# Tuning a minibinder against a HEPN domain-containing protein

The target is a HEPN domain-containing protein from Fusobacterium.

Target sequence: MTRKERIEIKLKMAKENLKKANAEYYKKVNENRPVAEGHAYAMVRYYQGVVDTCKFVLELLEKGD

Starting binder sequence: SASEIRRLIEEIRRVLGLPPSDLEKIIAYGPDGYVVLGMALLLDENGEVLAPVGPFVDERAIARLPPEKARRLRRLIRRLERAVERLKRSL

Computed backbone of the complex, before any changes:
Amino acid sequence: MTRKERIEIKLKMAKENLKKANAEYYKKVNENRPVAEGHAYAMVRYYQGVVDTCKFVLELLEKGD
Amino acid sequence: SASEIRRLIEEIRRVLGLPPSDLEKIIAYGPDGYVVLGMALLLDENGEVLAPVGPFVDERAIARLPPEKARRLRRLIRRLERAVERLKRSL
């Protein structure tokens, strides 16, 4: 498996997990539980960061081709 | 370097009383359960770091810690941010 293919898989999984993380965050916002809300928001930031970085790395790899 | 980033993460986790972690996904909790820091290390097929993600820091969680720990964590996080930026520039 190439580097590009590995990063494409990570990007796909991160997009799926970001959708789940966003849904969980919206749910927690309505529950008035600040620790749980904070954790949910951290997961949104985490998966958004993975998505953005995978896109950046893929652009670098494509330019090197 | 990637080894500097891993060492800084382990020091941060040690300040927070957490066990070591070699995972790609790095979450560090304070003793009250709040997430202090989130980070990822994207790895290649050989386990070498391709790119760092983050760190994503929650200042509210740090502010809840004893002042000595909060100061120590902020210094470590600043070093981590600089190490991450250096690695990104080398890509």

All structures and effects on binding here are computed estimates, not measurements.

## Binder strand 4 and the loop before it

How would F56Y change the binder's engagement with the target? It is predicted to weaken it sharply. The binder's Phe56, on strand 4, lies against the target's Arg45, Tyr46 and Gly49. Tyrosine adds only a hydroxyl, yet the variant cannot be placed reliably, so the cause is unclear.

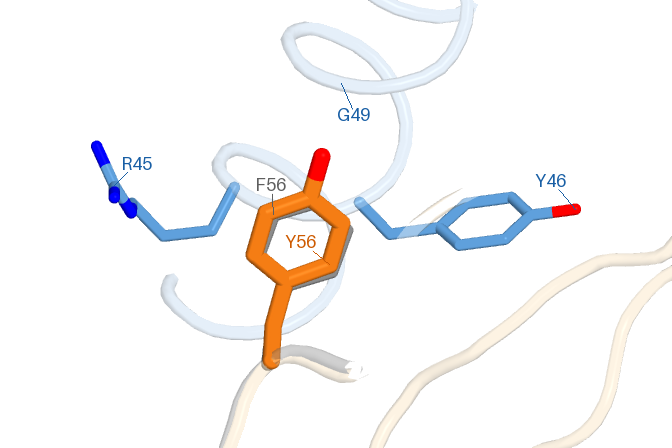
F56Y, with the old side chain gray, the new one orange and the target's Arg45, Tyr46 and Gly49 blue. The close-ups each come from a single predicted structure, whose polar contacts are dashed; the discussion ignores those that don't recur across predictions.

Is V53S enhancing, neutral or detrimental for affinity? Strongly enhancing, by prediction, and it is carried forward. Valine in this loop touches the target's Gly49, Val50 and Thr53, while serine keeps only Gly49. The binder's Leu50 and Phe56 lose some contacts, but its Leu42 gains the target's Lys10, Cys54 and Val57. The smaller residue may let strand 2 settle closer.

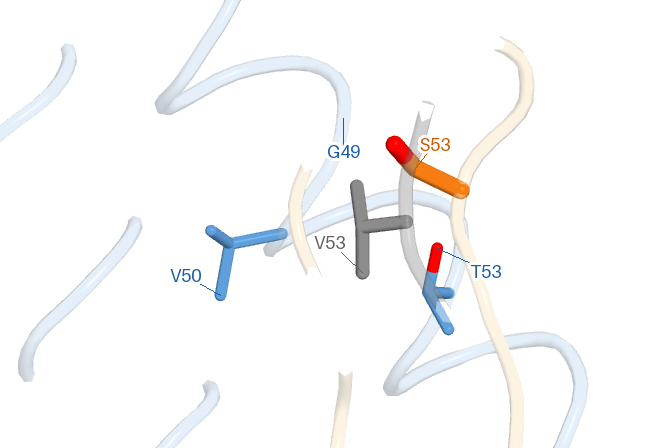
V53S beside the target's Gly49, Val50 and Thr53.

## Strands 2 and 3 and their connecting loop

If we make A40P, do we lose affinity? Yes, predicted affinity falls steeply. Proline keeps alanine's contacts with the target's Tyr46 and Val50 and adds Gly49, which does not explain the loss. Lacking a backbone amide hydrogen, it may disturb strand 2.

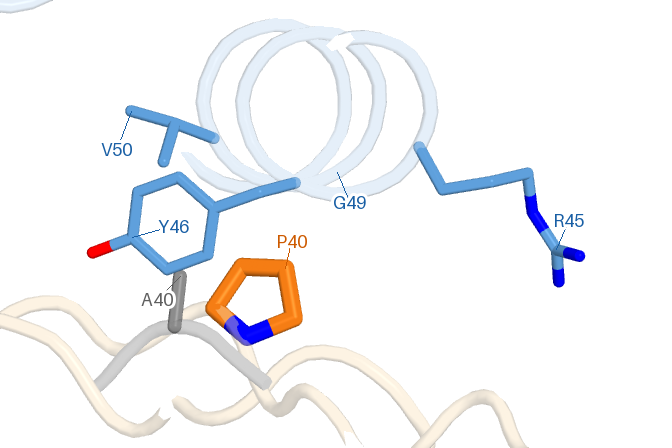
A40P with the target's Arg45, Tyr46, Gly49 and Val50.

Is L50V/P52N/F56V worth making? Probably not; binding is predicted to drop heavily, with no dependable complex. On strand 3, the binder's Leu50 meets the target's Arg3 and its Pro52 grazes Thr53, while its Phe56 now rests on Tyr41, Ala42 and Arg45. Losing that ring could be costly, but the mutations cannot be judged separately.

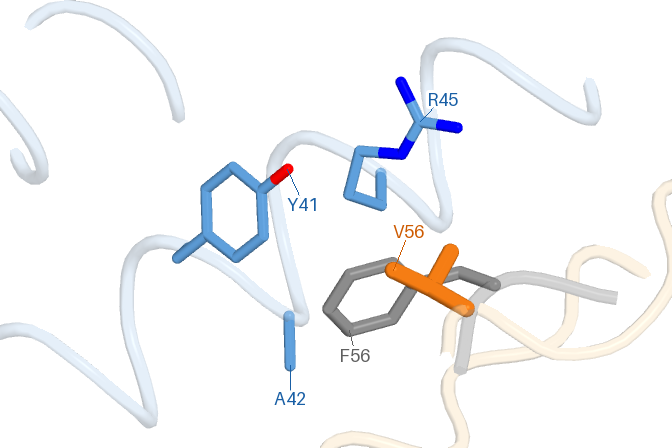
F56V near the target's Tyr41, Ala42 and Arg45.

What does E45Y do to engagement? It greatly weakens the modelled interaction. The binder's Glu45, in a loop, forms a salt bridge with the target's Arg3. Tyrosine leans on Arg6 instead, and the binder's Leu42 loses the target's Val57. This basic patch seems to prefer a negative charge.

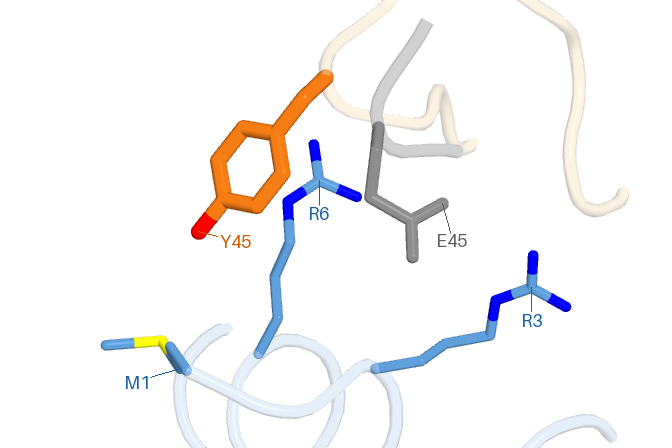
E45Y with the target's Met1, Arg3 and Arg6.

## Helix 3, the outer strands and the loops

How would you classify K88L: enhancing, neutral or detrimental? Neutral in the prediction, so lysine stays. Either side chain reaches from binder helix 3 to the target's Phe56, suggesting that lysine's hydrocarbon stem already supplies what leucine offers.

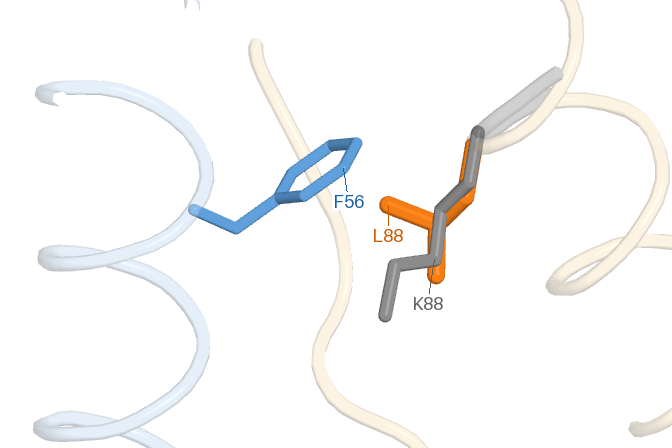
K88L against the target's Phe56.

Does K25V/E45D/L50Y cost affinity? Yes, a great deal is expected to go. In the best design so far, Lys25 on strand 1 touches the target's Tyr46, while Glu45 and Leu50 both engage the target's Arg3. Shortening two side chains and enlarging the third might upset these contacts, but no trustworthy arrangement emerges to show how.

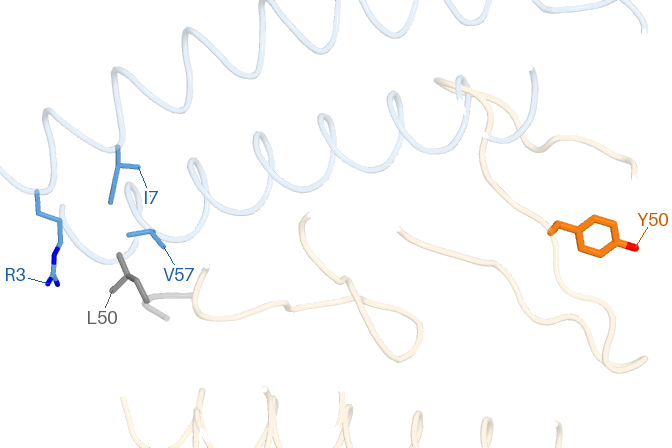
L50Y, overlaid on the earlier design's pose, with the target's Arg3, Ile7 and Val57.

What about G33V, is it worthwhile? Probably not; predicted binding is far poorer. The binder's Gly33 only brushes the target's Val35, and the variant finds no convincing position. The loop may need a backbone shape that glycine adopts easily and valine resists.

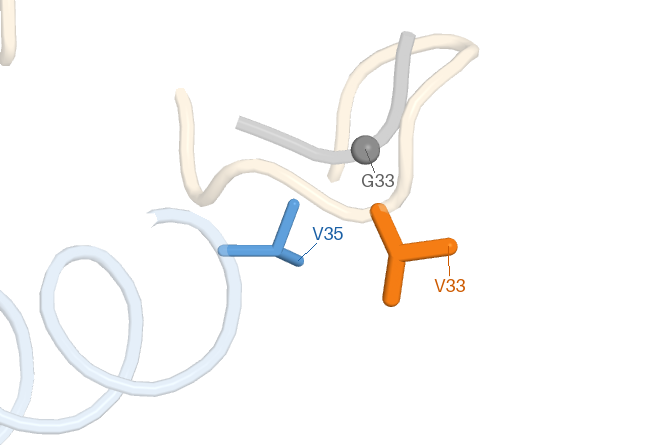
G33V next to the target's Val35.

How would Y34G/L50V/F56Y affect engagement? It weakens computed engagement severely, leaving the binder's placement uncertain. The binder loses the Tyr34 ring that covers the target's Pro34 and Val35, and its side chains facing the target's Arg3 and Tyr41 change too. Any of these could contribute.

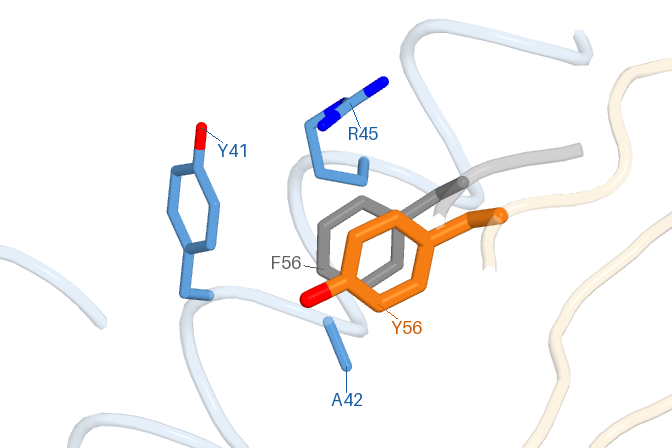
F56Y beside the target's Tyr41, Ala42 and Arg45.

Does F56W count as enhancing, neutral or detrimental? Predicted affinity is about the same, so it is neutral and phenylalanine stays. Tryptophan touches the same target residues, Tyr41, Ala42 and Arg45. There appears to be room for a larger ring but no reward for it.

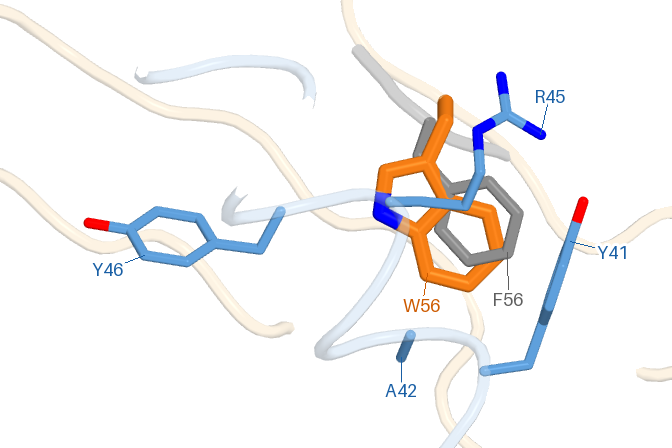
F56W with the target's Tyr41, Ala42, Arg45 and Tyr46.

## Along the target helix from His39 to Val57

If we make A51Q, does affinity suffer? Yes, it is predicted to plunge. The binder's Ala51, on strand 3, only skims the target's Thr53 and Val57. Glutamine may be too long for that space, though without a credible complex this remains a guess.

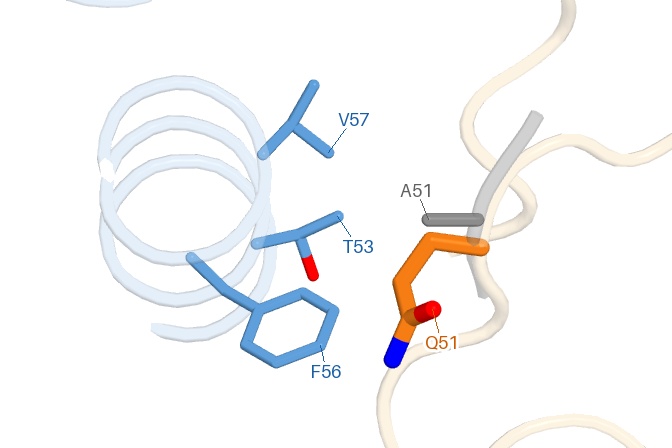
A51Q near the target's Thr53, Phe56 and Val57.

Would A40V/L42W/P52Y pay off? Probably not; a large loss of binding is predicted, with no settled fit. The binder's Ala40 sits on the target's Tyr46 and Val50, its Pro52 hardly reaches Thr53, and its Leu42 nestles among Ile7, Lys10, Thr53, Cys54 and Val57. Tryptophan could overfill that site, but the other mutations add bulk too.

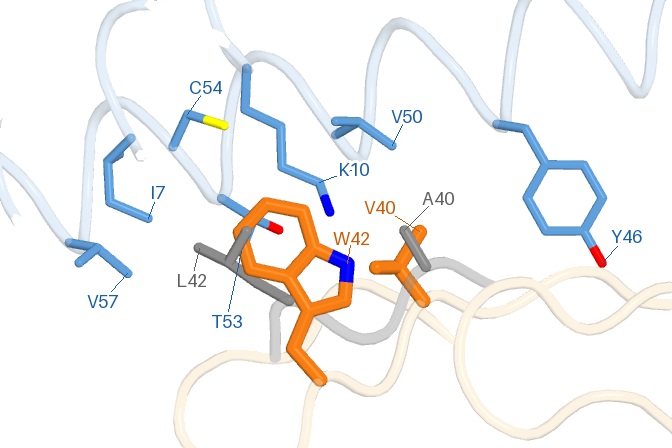
L42W and A40V with the target's Ile7, Lys10, Tyr46, Val50, Thr53, Cys54 and Val57.

How does G38V alter engagement? It strengthens it in the prediction and joins V53S in the best design so far. Glycine at this strand 2 position has no lasting target contact, whereas valine reaches the target's Ala42 and Tyr46. It probably fills a gap, and its branched side chain also suits a strand.

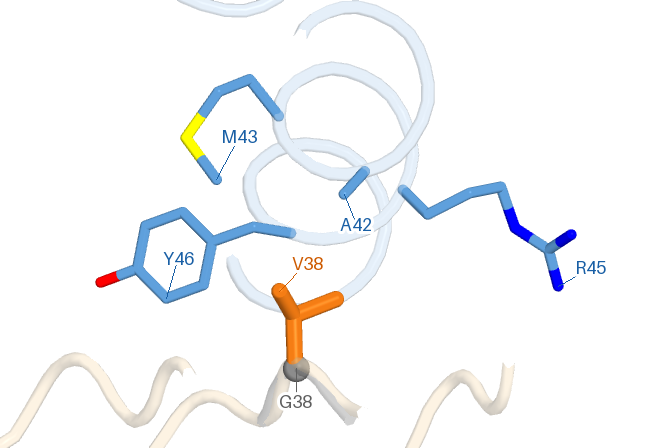
G38V facing the target's Ala42, Met43, Arg45 and Tyr46.

Is L23D/G54K/F56Y enhancing, neutral or detrimental? Enhancing for predicted affinity, and all three mutations are kept. Binder loop positions 23 and 54 make no stable target contact before or after, and Tyr56 holds the target's Tyr41 and Arg45 but gives up Ala42. The binder's Val38 gains the target's Arg45 and its Ala40 gains Gly49, while its Ile27 leaves Met43. F56Y alone fares badly in the starting design, so its effect may depend on context, and no single mutation can take the credit.

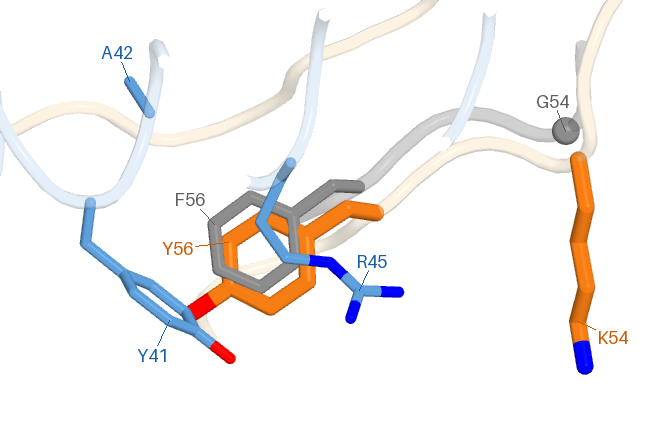
F56Y and G54K with the target's Tyr41, Ala42 and Arg45.

Do we give up affinity with K25W? Yes, modelled affinity falls. Tryptophan keeps lysine's contact with the target's Tyr46 and adds Met43. Despite gains elsewhere, the binder's Val38 loses the target's Arg45, and its Ala40 loses Gly49 and Val50. Bulk on strand 1 may pry strand 2 away.

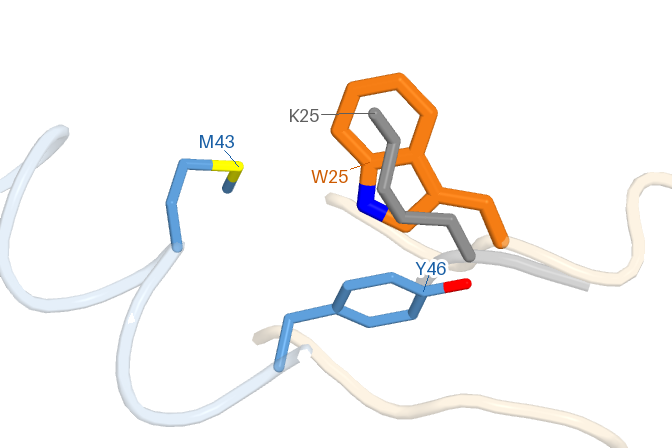
K25W against the target's Met43 and Tyr46.

Is there a case for V35N? Not for binding; little change is expected, and valine stays. Asparagine in this loop keeps the target's Ala42 but loses His39, which also parts from the binder's Tyr29. Those His39 contacts seem dispensable.

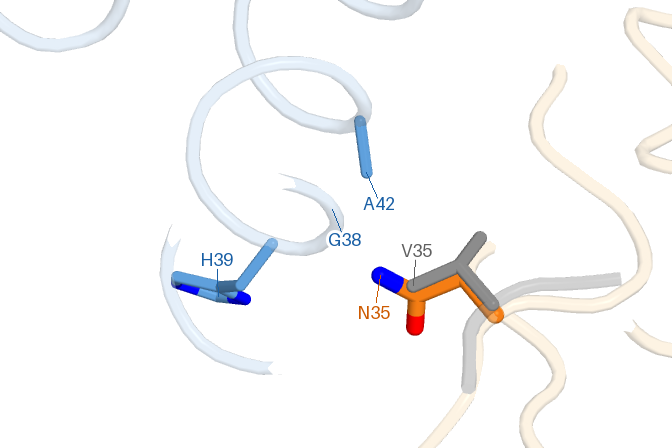
V35N near the target's Gly38, His39 and Ala42.

How would A40L change engagement? It leaves predicted engagement much as it is, so alanine stays. Leucine keeps the target's Val50 and trades Tyr46 and Gly49 for Thr53. The binder's Ala51 and Tyr56 gain contacts while its Val38 and Leu42 lose some, apparently an even exchange.

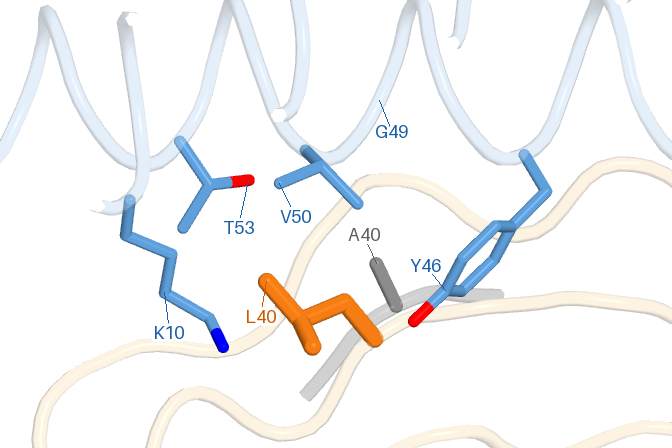
A40L with the target's Lys10, Tyr46, Gly49, Val50 and Thr53.

## The interface as a whole

The best design overall carries L23D/G38V/V53S/G54K/F56Y and is predicted to bind far better than the start.

Final sequence: SASEIRRLIEEIRRVLGLPPSDDEKIIAYGPDGYVVLVMALLLDENGEVLAPSKPYVDERAIARLPPEKARRLRRLIRRLERAVERLKRSL

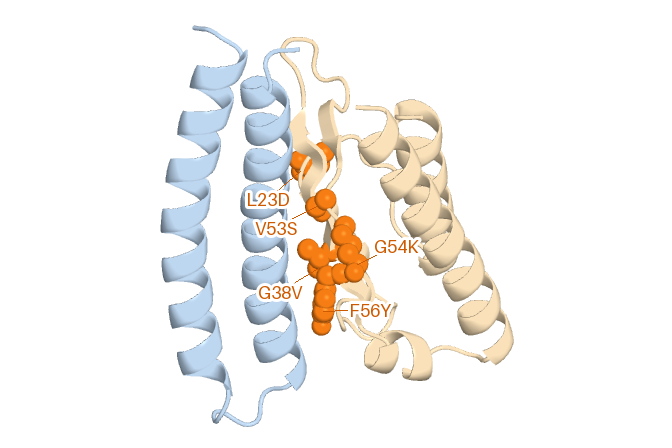
The final complex, with the target pale blue, the binder pale orange and side chains that differ from the start as orange spheres.

The predictions favor a hydrophobic binder strand 2, with Val38, Ala40 and Leu42 following the target helix from Ala42 to Val57, and a small serine at binder position 53. They also favor an aromatic ring at binder position 56 against the target's Tyr41 and Arg45, though tyrosine succeeds only alongside other mutations. At the rim, the binder's acidic Glu24 pairs with the target's Lys10 and its Glu45 with Arg3 and Arg6, while its Tyr34 covers the target's Pro34 and Val35.

In the binder, the predictions argue against proline at 40, valine in place of Gly33, glutamine in place of Ala51, tryptophan at 25 and trading the charge of Glu45 for tyrosine. Added bulk appears to help where it fills a gap, as at position 38, and offers little where a side chain already fits.